Biochemist: The target is an MpsC domain-containing protein of the Na+-translocating membrane potential-generating system from Bacillaceae, and the binder is a 93-residue helical minibinder.

The target sequence, which may be just one domain, is: MWEKQFESEKWIKQQIAQLYNRVNQEMYEVGVKTLKVELLQNKCIIFAEHKRVPALRALEQGNRALAEQVDAALVDEFKKRLHHLLVKELELPVRTVLKDFDPASGAASTVIYLNEKER

The starting binder is: SEGVRRTLENIAAIAQQLPTPEEQLASLQMFHRIIKKIVAFFSRNIEELEAAGRPEDLARIRQLKADRQQLQEFAAGAAELVRQAKRRAGVPN

The two are predicted to dock like this:
Amino acid sequence: MWEKQFESEKWIKQQIAQLYNRVNQEMYEVGVKTLKVELLQNKCIIFAEHKRVPALRALEQGNRALAEQVDAALVDEFKKRLHHLLVKELELPVRTVLKDFDPASGAASTVIYLNEKER
Amino acid sequence: SEGVRRTLENIAAIAQQLPTPEEQLASLQMFHRIIKKIVAFFSRNIEELEAAGRPEDLARIRQLKADRQQLQEFAAGAAELVRQAKRRAGVPN
Repeated sequence: MWEKQFESEKWIKQQIAQLYNRVNQEMYEVGVKTLKVELLQNKCIIFAEHKRVPALRALEQGNRALAEQVDAALVDEFKKRLHHLLVKELELPVRTVLKDFDPASGAASTVIYLNEKER
Repeated sequence: SEGVRRTLENIAAIAQQLPTPEEQLASLQMFHRIIKKIVAFFSRNIEELEAAGRPEDLARIRQLKADRQQLQEFAAGAAELVRQAKRRAGVPN
């Protein structure tokens, strides 16, 4: 189970960060500016500052309504890919992945809810 | 239409700020590639919702299809910008 696979908080934070970066690279072909992973009991919180992909910036400037739909769809795709990798590669008991993104600032937050375990 | 045209003008303007035809081409190729990826993500989402067959998803499917159509027009325009940039850089199509 996930408890047997992880010996330290530092190791699992590094693995989660690697998976986040991999999804970001696959979808946007760029890295993030900053990335911070925190573990809180049965949750994992990821703070990120994203680089705005030039194509998305151009779309936003030329057609804001479409850009908002595109950003929403990309957040959904990111959540699906991240959820899959967390389960498949880290065997984490993921309940849900919540994510939001602010294109104006580049700030994003992700909260991973894990199923609770007995202490 | 007008939003697509403005977006393509913005992409072209960004590329024209680069100093060489080769850099301008690479910039436009990246724009085209990213837009094509986004179209693919929309197509995958549409396929998944259609496969689920839930009546409450019908309005969302129609919205995604309309958005994808605009993105496909944008992709086609970006492809034309790439062809023009290839000619300026002396690169075969």

What does the site look like?

Structural biologist: It is mostly helical. The target offers a nonpolar surface that includes Pro54, Ala55, Leu59, Leu66, Val70 and Leu74, along with charged residues such as Glu29, Glu77, Lys80 and Arg81. All the structures and outcomes here are computed predictions, untested by experiment.

Biochemist: Taking the starting binder as the current lead, is binding lost with R44A?

Structural biologist: No, it is predicted to be preserved. Arg44, on the binder's second helix, forms a salt bridge with target Glu77 but also lies near the positive charge of target Arg81. Alanine makes no lasting contact, so losing an attraction and a repulsion together may even out. The current lead stays.

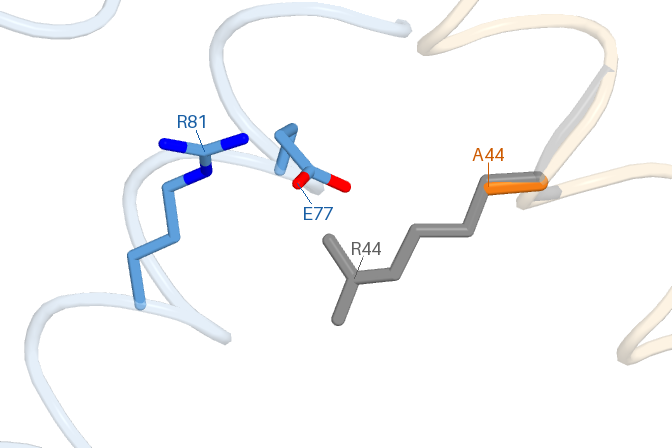
R44A beside target Glu77 and Arg81, with the old side chain in gray, the new one in orange and target residues in blue. In every panel, a dashed line is a polar contact in that particular model; some don't hold up in repeat predictions, and the text doesn't count them.

Biochemist: Is the I38L mutant a stronger binder?

Structural biologist: No, it is modelled as weaker, so Ile38 stays. From the binder's second helix, isoleucine rests against target Val70, while leucine reaches target Leu74 as well. The contacts don't explain the decline, though leucine's different branching may fit less comfortably.

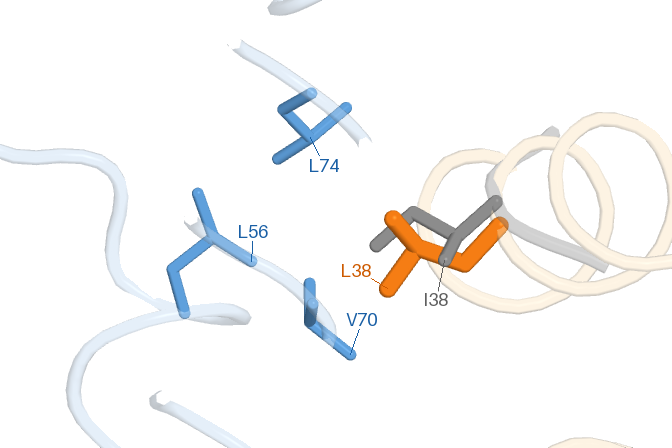
I38L with target Leu56, Val70 and Leu74.

Biochemist: Does E80A compromise recognition of the target?

Structural biologist: No, predicted recognition is unaffected. Neither glutamate nor alanine at this position on the binder's third helix keeps in contact with the target, which probably explains the indifference. The mutation isn't carried forward.

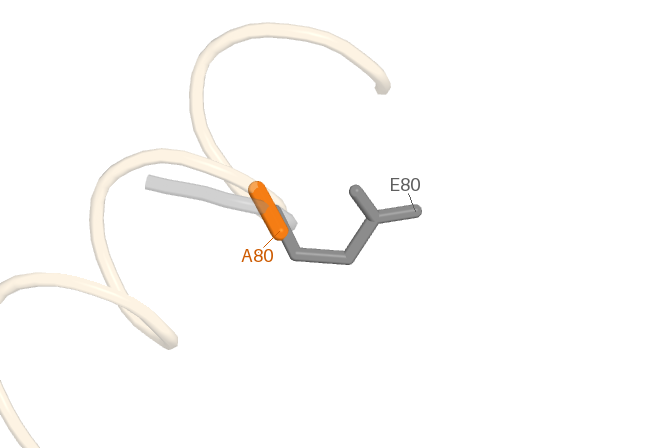
E80A, with no target residue near enough to be drawn.

Biochemist: Should R33H go into the affinity-maturation round?

Structural biologist: No; it seems to undermine binding in the model. Arg33, on the binder's second helix, forms a salt bridge with Glu29 in a target loop. Histidine hydrogen-bonds to that glutamate, but being shorter and mostly uncharged, it is probably a poorer partner.

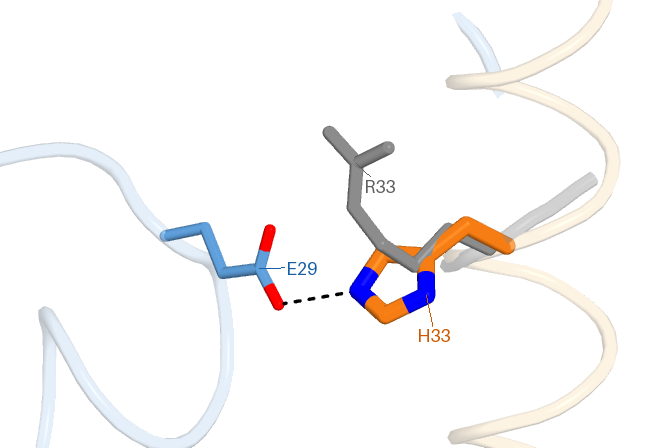
R33H with target Glu29.

Biochemist: True or false: G3A would boost the binder's affinity for the target.

Structural biologist: False; computed affinity stays level. Gly3, early in the binder's first helix, only grazes target Gly62 and Asn63. Alanine's methyl group settles against that asparagine, apparently too modest a gain to matter, and glycine remains.

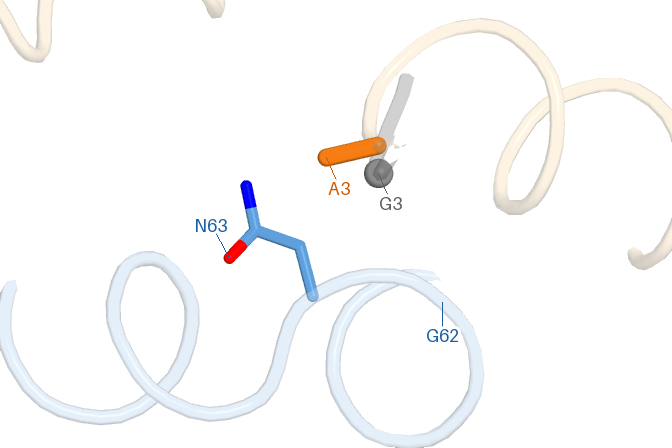
G3A with target Gly62 and Asn63.

Biochemist: Is binding lost with R44N?

Structural biologist: No, it is expected to hold. Like alanine, asparagine has no persistent target contact, giving up the salt bridge to target Glu77 while removing the like charge near target Arg81. The same trade may be at work, and the current lead is unchanged.

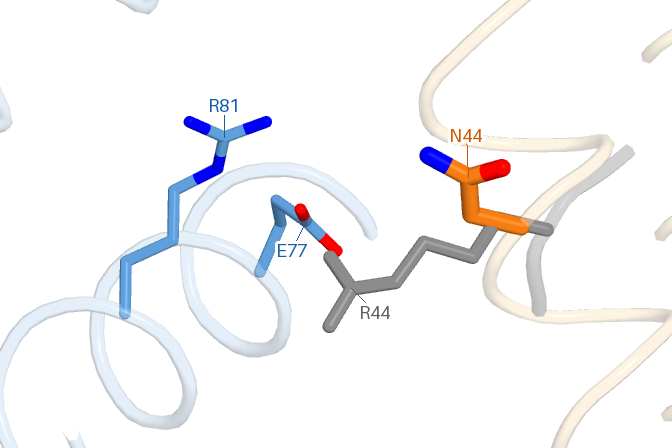
R44N with target Glu77 and Arg81.

Biochemist: Is the R44Y mutant a stronger binder?

Structural biologist: No, it is predicted to be weaker and is set aside. Tyrosine merely brushes target Glu77. The missing salt bridge can't be the whole reason, because alanine and asparagine lose it too. Perhaps a bulky, rigid ring sits poorly among these charged side chains.

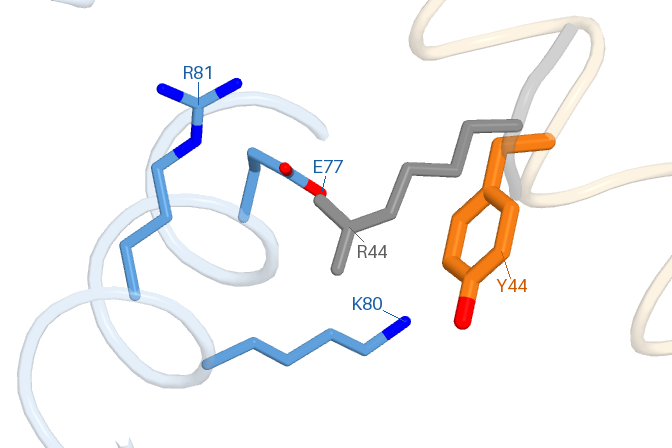
R44Y with target Glu77, Lys80 and Arg81.

Biochemist: Does K37Y compromise recognition of the target?

Structural biologist: Yes, predicted recognition is severely compromised. Lys37, on the binder's second helix, hydrogen-bonds to the backbone of target Glu26 and lies against target Glu29, forming a salt bridge with it. The mutant can't be placed on the target with confidence, so its contacts are unknown. Lost charge, added bulk or both could be responsible, and lysine stays.

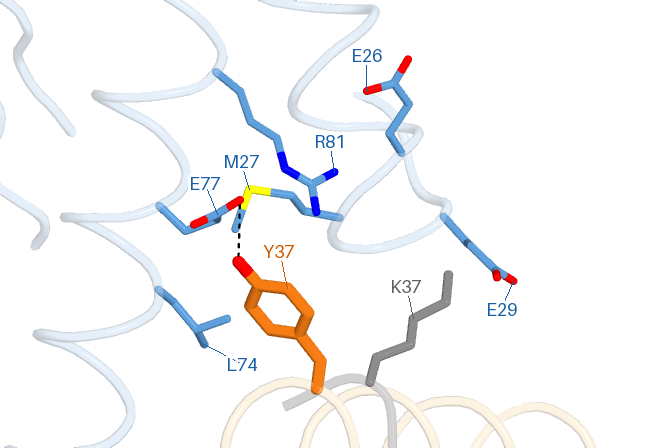
K37Y with nearby target residues including Glu26, Met27 and Glu29.

Biochemist: Should F31H go into the affinity-maturation round?

Structural biologist: It's optional; modelled binding seems unaffected. Phe31, on the binder's second helix, sits against target Pro54 and Ala55, as does histidine. Elsewhere, binder Asn10 gains a hydrogen bond to the backbone of target Ala58 and binder Met30 meets target Pro54, while binder Ile11 leaves target Ala58. These shifts may offset each other, and the mutation isn't adopted.

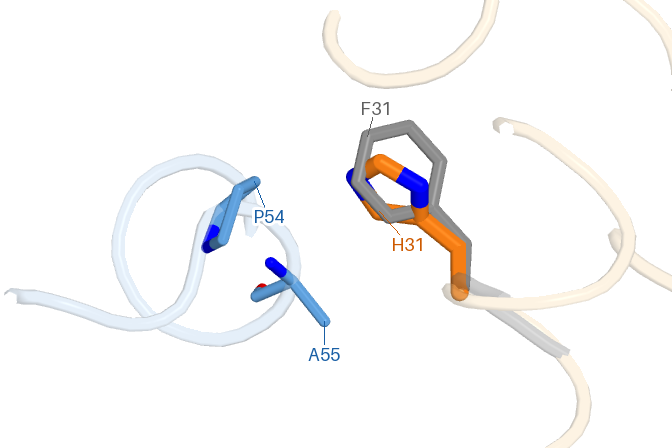
F31H with target Pro54 and Ala55.

Biochemist: True or false: F31Q would boost the binder's affinity.

Structural biologist: True, predicted affinity goes up by a large margin, and this mutant becomes the current lead. Glutamine keeps phenylalanine's contacts with target Pro54 and Ala55 and adds a hydrogen bond to that alanine's backbone.

Its neighbors adjust too. Binder Asn10 hydrogen-bonds to the backbone of target Ala58, binder Ile11 moves from target Ala58 to Ala55, and binder Met30 meets target Glu29, while binder Ile34 loses touch with target Glu29 and Ala55. The Asn10 bond also appears with histidine, without a net benefit, so glutamine's own backbone bond and the repacking around it are the likelier explanation. Even a nonpolar patch has polar backbone groups that a flexible amide can reach.

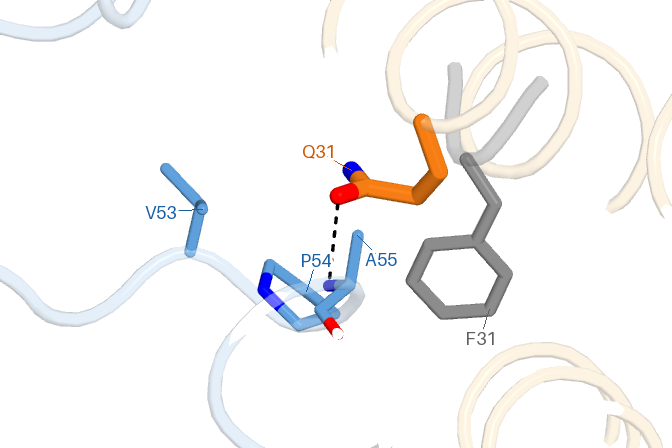
F31Q with target Val53, Pro54 and Ala55.

Biochemist: With F31Q in place, is binding lost with L58R?

Structural biologist: No, the prediction is that it's preserved. Neither leucine nor arginine at this position on the binder's third helix engages the target steadily. Binder Arg6 loses its hydrogen bond to the backbone of target Gly62, apparently at little cost. The current lead keeps Leu58.

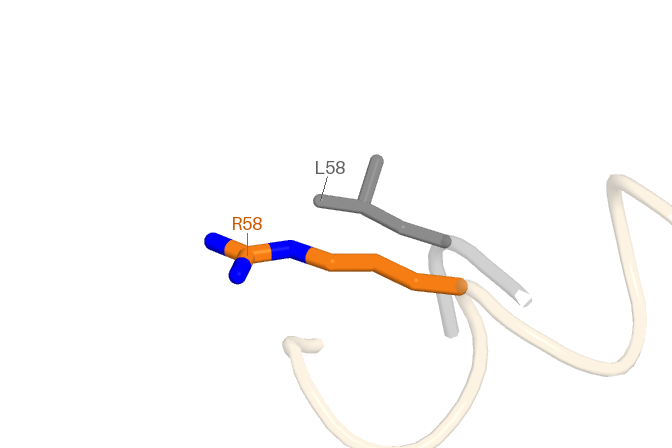
L58R, with no target residue close enough to show.

Biochemist: Is the F41V mutant a stronger binder?

Structural biologist: Yes, it is computed to be stronger, and F41V joins F31Q in the current lead. Phe41, on the binder's second helix, spreads across target Met27, Leu74, Glu77 and Arg81, whereas valine touches only Glu77. The contacts alone don't account for the gain. The large ring may crowd this partly charged patch, with compact valine letting the helix sit more easily.

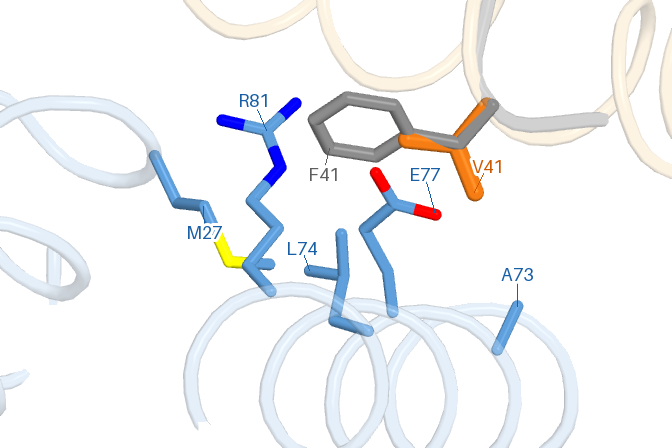
F41V with target Met27, Ala73, Leu74, Glu77 and Arg81.

Biochemist: Does L81A compromise recognition of the target?

Structural biologist: No, recognition is unaffected in the model. Leu81, on the binder's third helix, has no sustained contact with the target, and neither does alanine, so trimming it presumably leaves the interface alone. The mutation isn't kept.

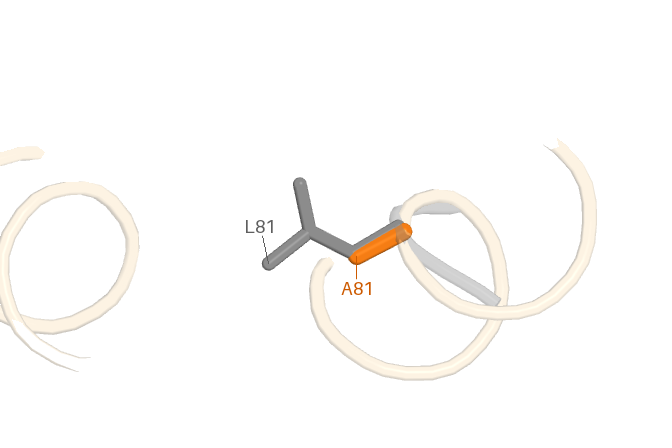
L81A, with no target residue within drawing range.

Biochemist: Does Q70L belong in the affinity-maturation round?

Structural biologist: It's optional; predicted binding seems unchanged. Gln70, on the binder's third helix, hydrogen-bonds to target Asn63 and leans on target Leu66. Leucine keeps only the Leu66 contact, suggesting that the bond is dispensable or that nonpolar contact makes up for it. Glutamine stays.

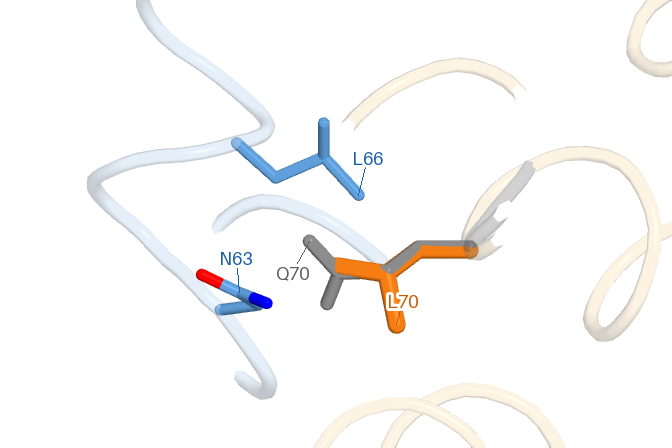
Q70L with target Asn63 and Leu66.

Biochemist: True or false: L71I would raise affinity for the target.

Structural biologist: False; affinity is expected to stay level. At this position on the binder's third helix, both isomers nestle against target Leu66 and Val70, a patch that seems to accept either shape. Binder Phe74 also picks up a contact with target Leu59, without evident benefit, so the current lead stands.

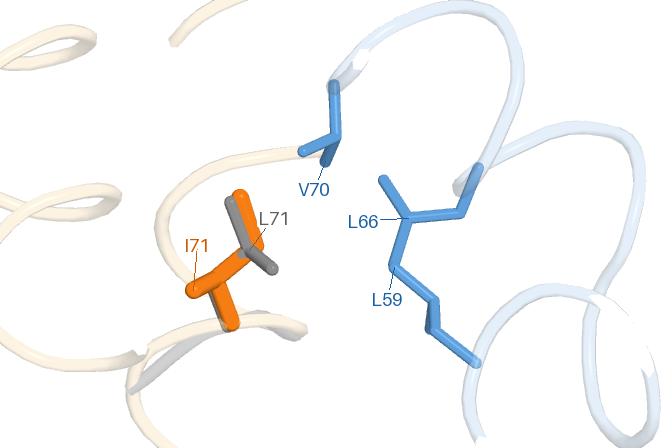
L71I with target Leu59, Leu66 and Val70.

Biochemist: Is binding lost with F42Y?

Structural biologist: No, modelled binding is preserved. Phe42, on the binder's second helix, covers target Val70 and Ala73, and tyrosine does likewise, probably because the ring is what counts. Binder Arg6 loses its bond to the backbone of target Gly62, and binder Asp67 parts from target Gln69, with no clear penalty. Phenylalanine remains.

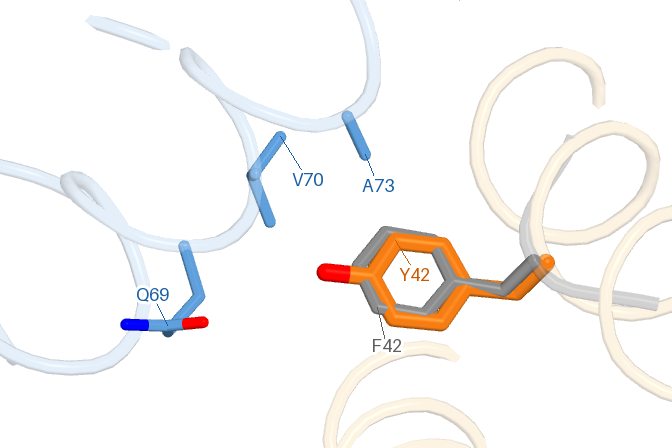
F42Y with target Gln69, Val70 and Ala73.

Biochemist: Is the E48R mutant a stronger binder?

Structural biologist: No, it is predicted to bind about as well. Glu48, on the binder's second helix, forms a salt bridge with target Lys80. Arginine pairs with target Glu77 instead, while lying against the like-charged Lys80. The exchange appears to balance, and it isn't carried forward.

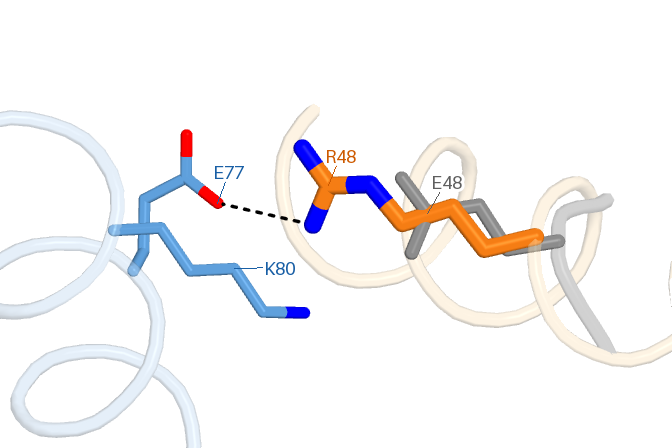
E48R with target Glu77 and Lys80.

Biochemist: Which design comes out best overall?

Structural biologist: The mutant carrying F31Q and F41V, which is predicted to bind far better than the start and has a confidently modelled interface.

Its sequence is: SEGVRRTLENIAAIAQQLPTPEEQLASLQMQHRIIKKIVAVFSRNIEELEAAGRPEDLARIRQLKADRQQLQEFAAGAAELVRQAKRRAGVPN

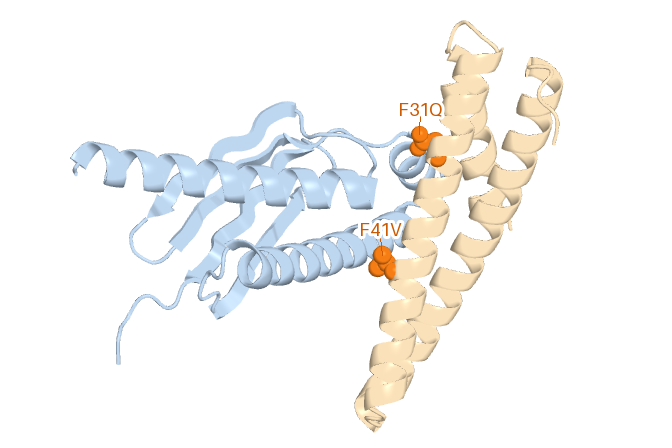
The final complex, with the target in pale blue, the binder in pale orange and the side chains changed by F31Q and F41V as orange spheres.

Biochemist: So what does this target want from a binder?

Structural biologist: The predictions favor an interface centered on the binder's second helix. There they prefer glutamine at 31, reaching the backbone of target Ala55, and compact valine over phenylalanine at 41. They favor positive side chains, binder Arg33 and Lys37, facing target Glu29, and isoleucine at binder position 38 against target Val70 and Leu74.

Binder positions 42 and 71 cover the target's nonpolar surface around Val70, accepting phenylalanine or tyrosine at the former and leucine or isoleucine at the latter. The first helix adds contacts along the target from Pro54 to Gly62, while the salt bridges from binder positions 44 and 48 look negotiable.

The predictions argue against histidine at binder position 33, leucine at 38, tyrosine at 44 and, above all, tyrosine at 37. Overall, they seem to reward fit and well-placed polar groups more than extra bulk or additional contacts.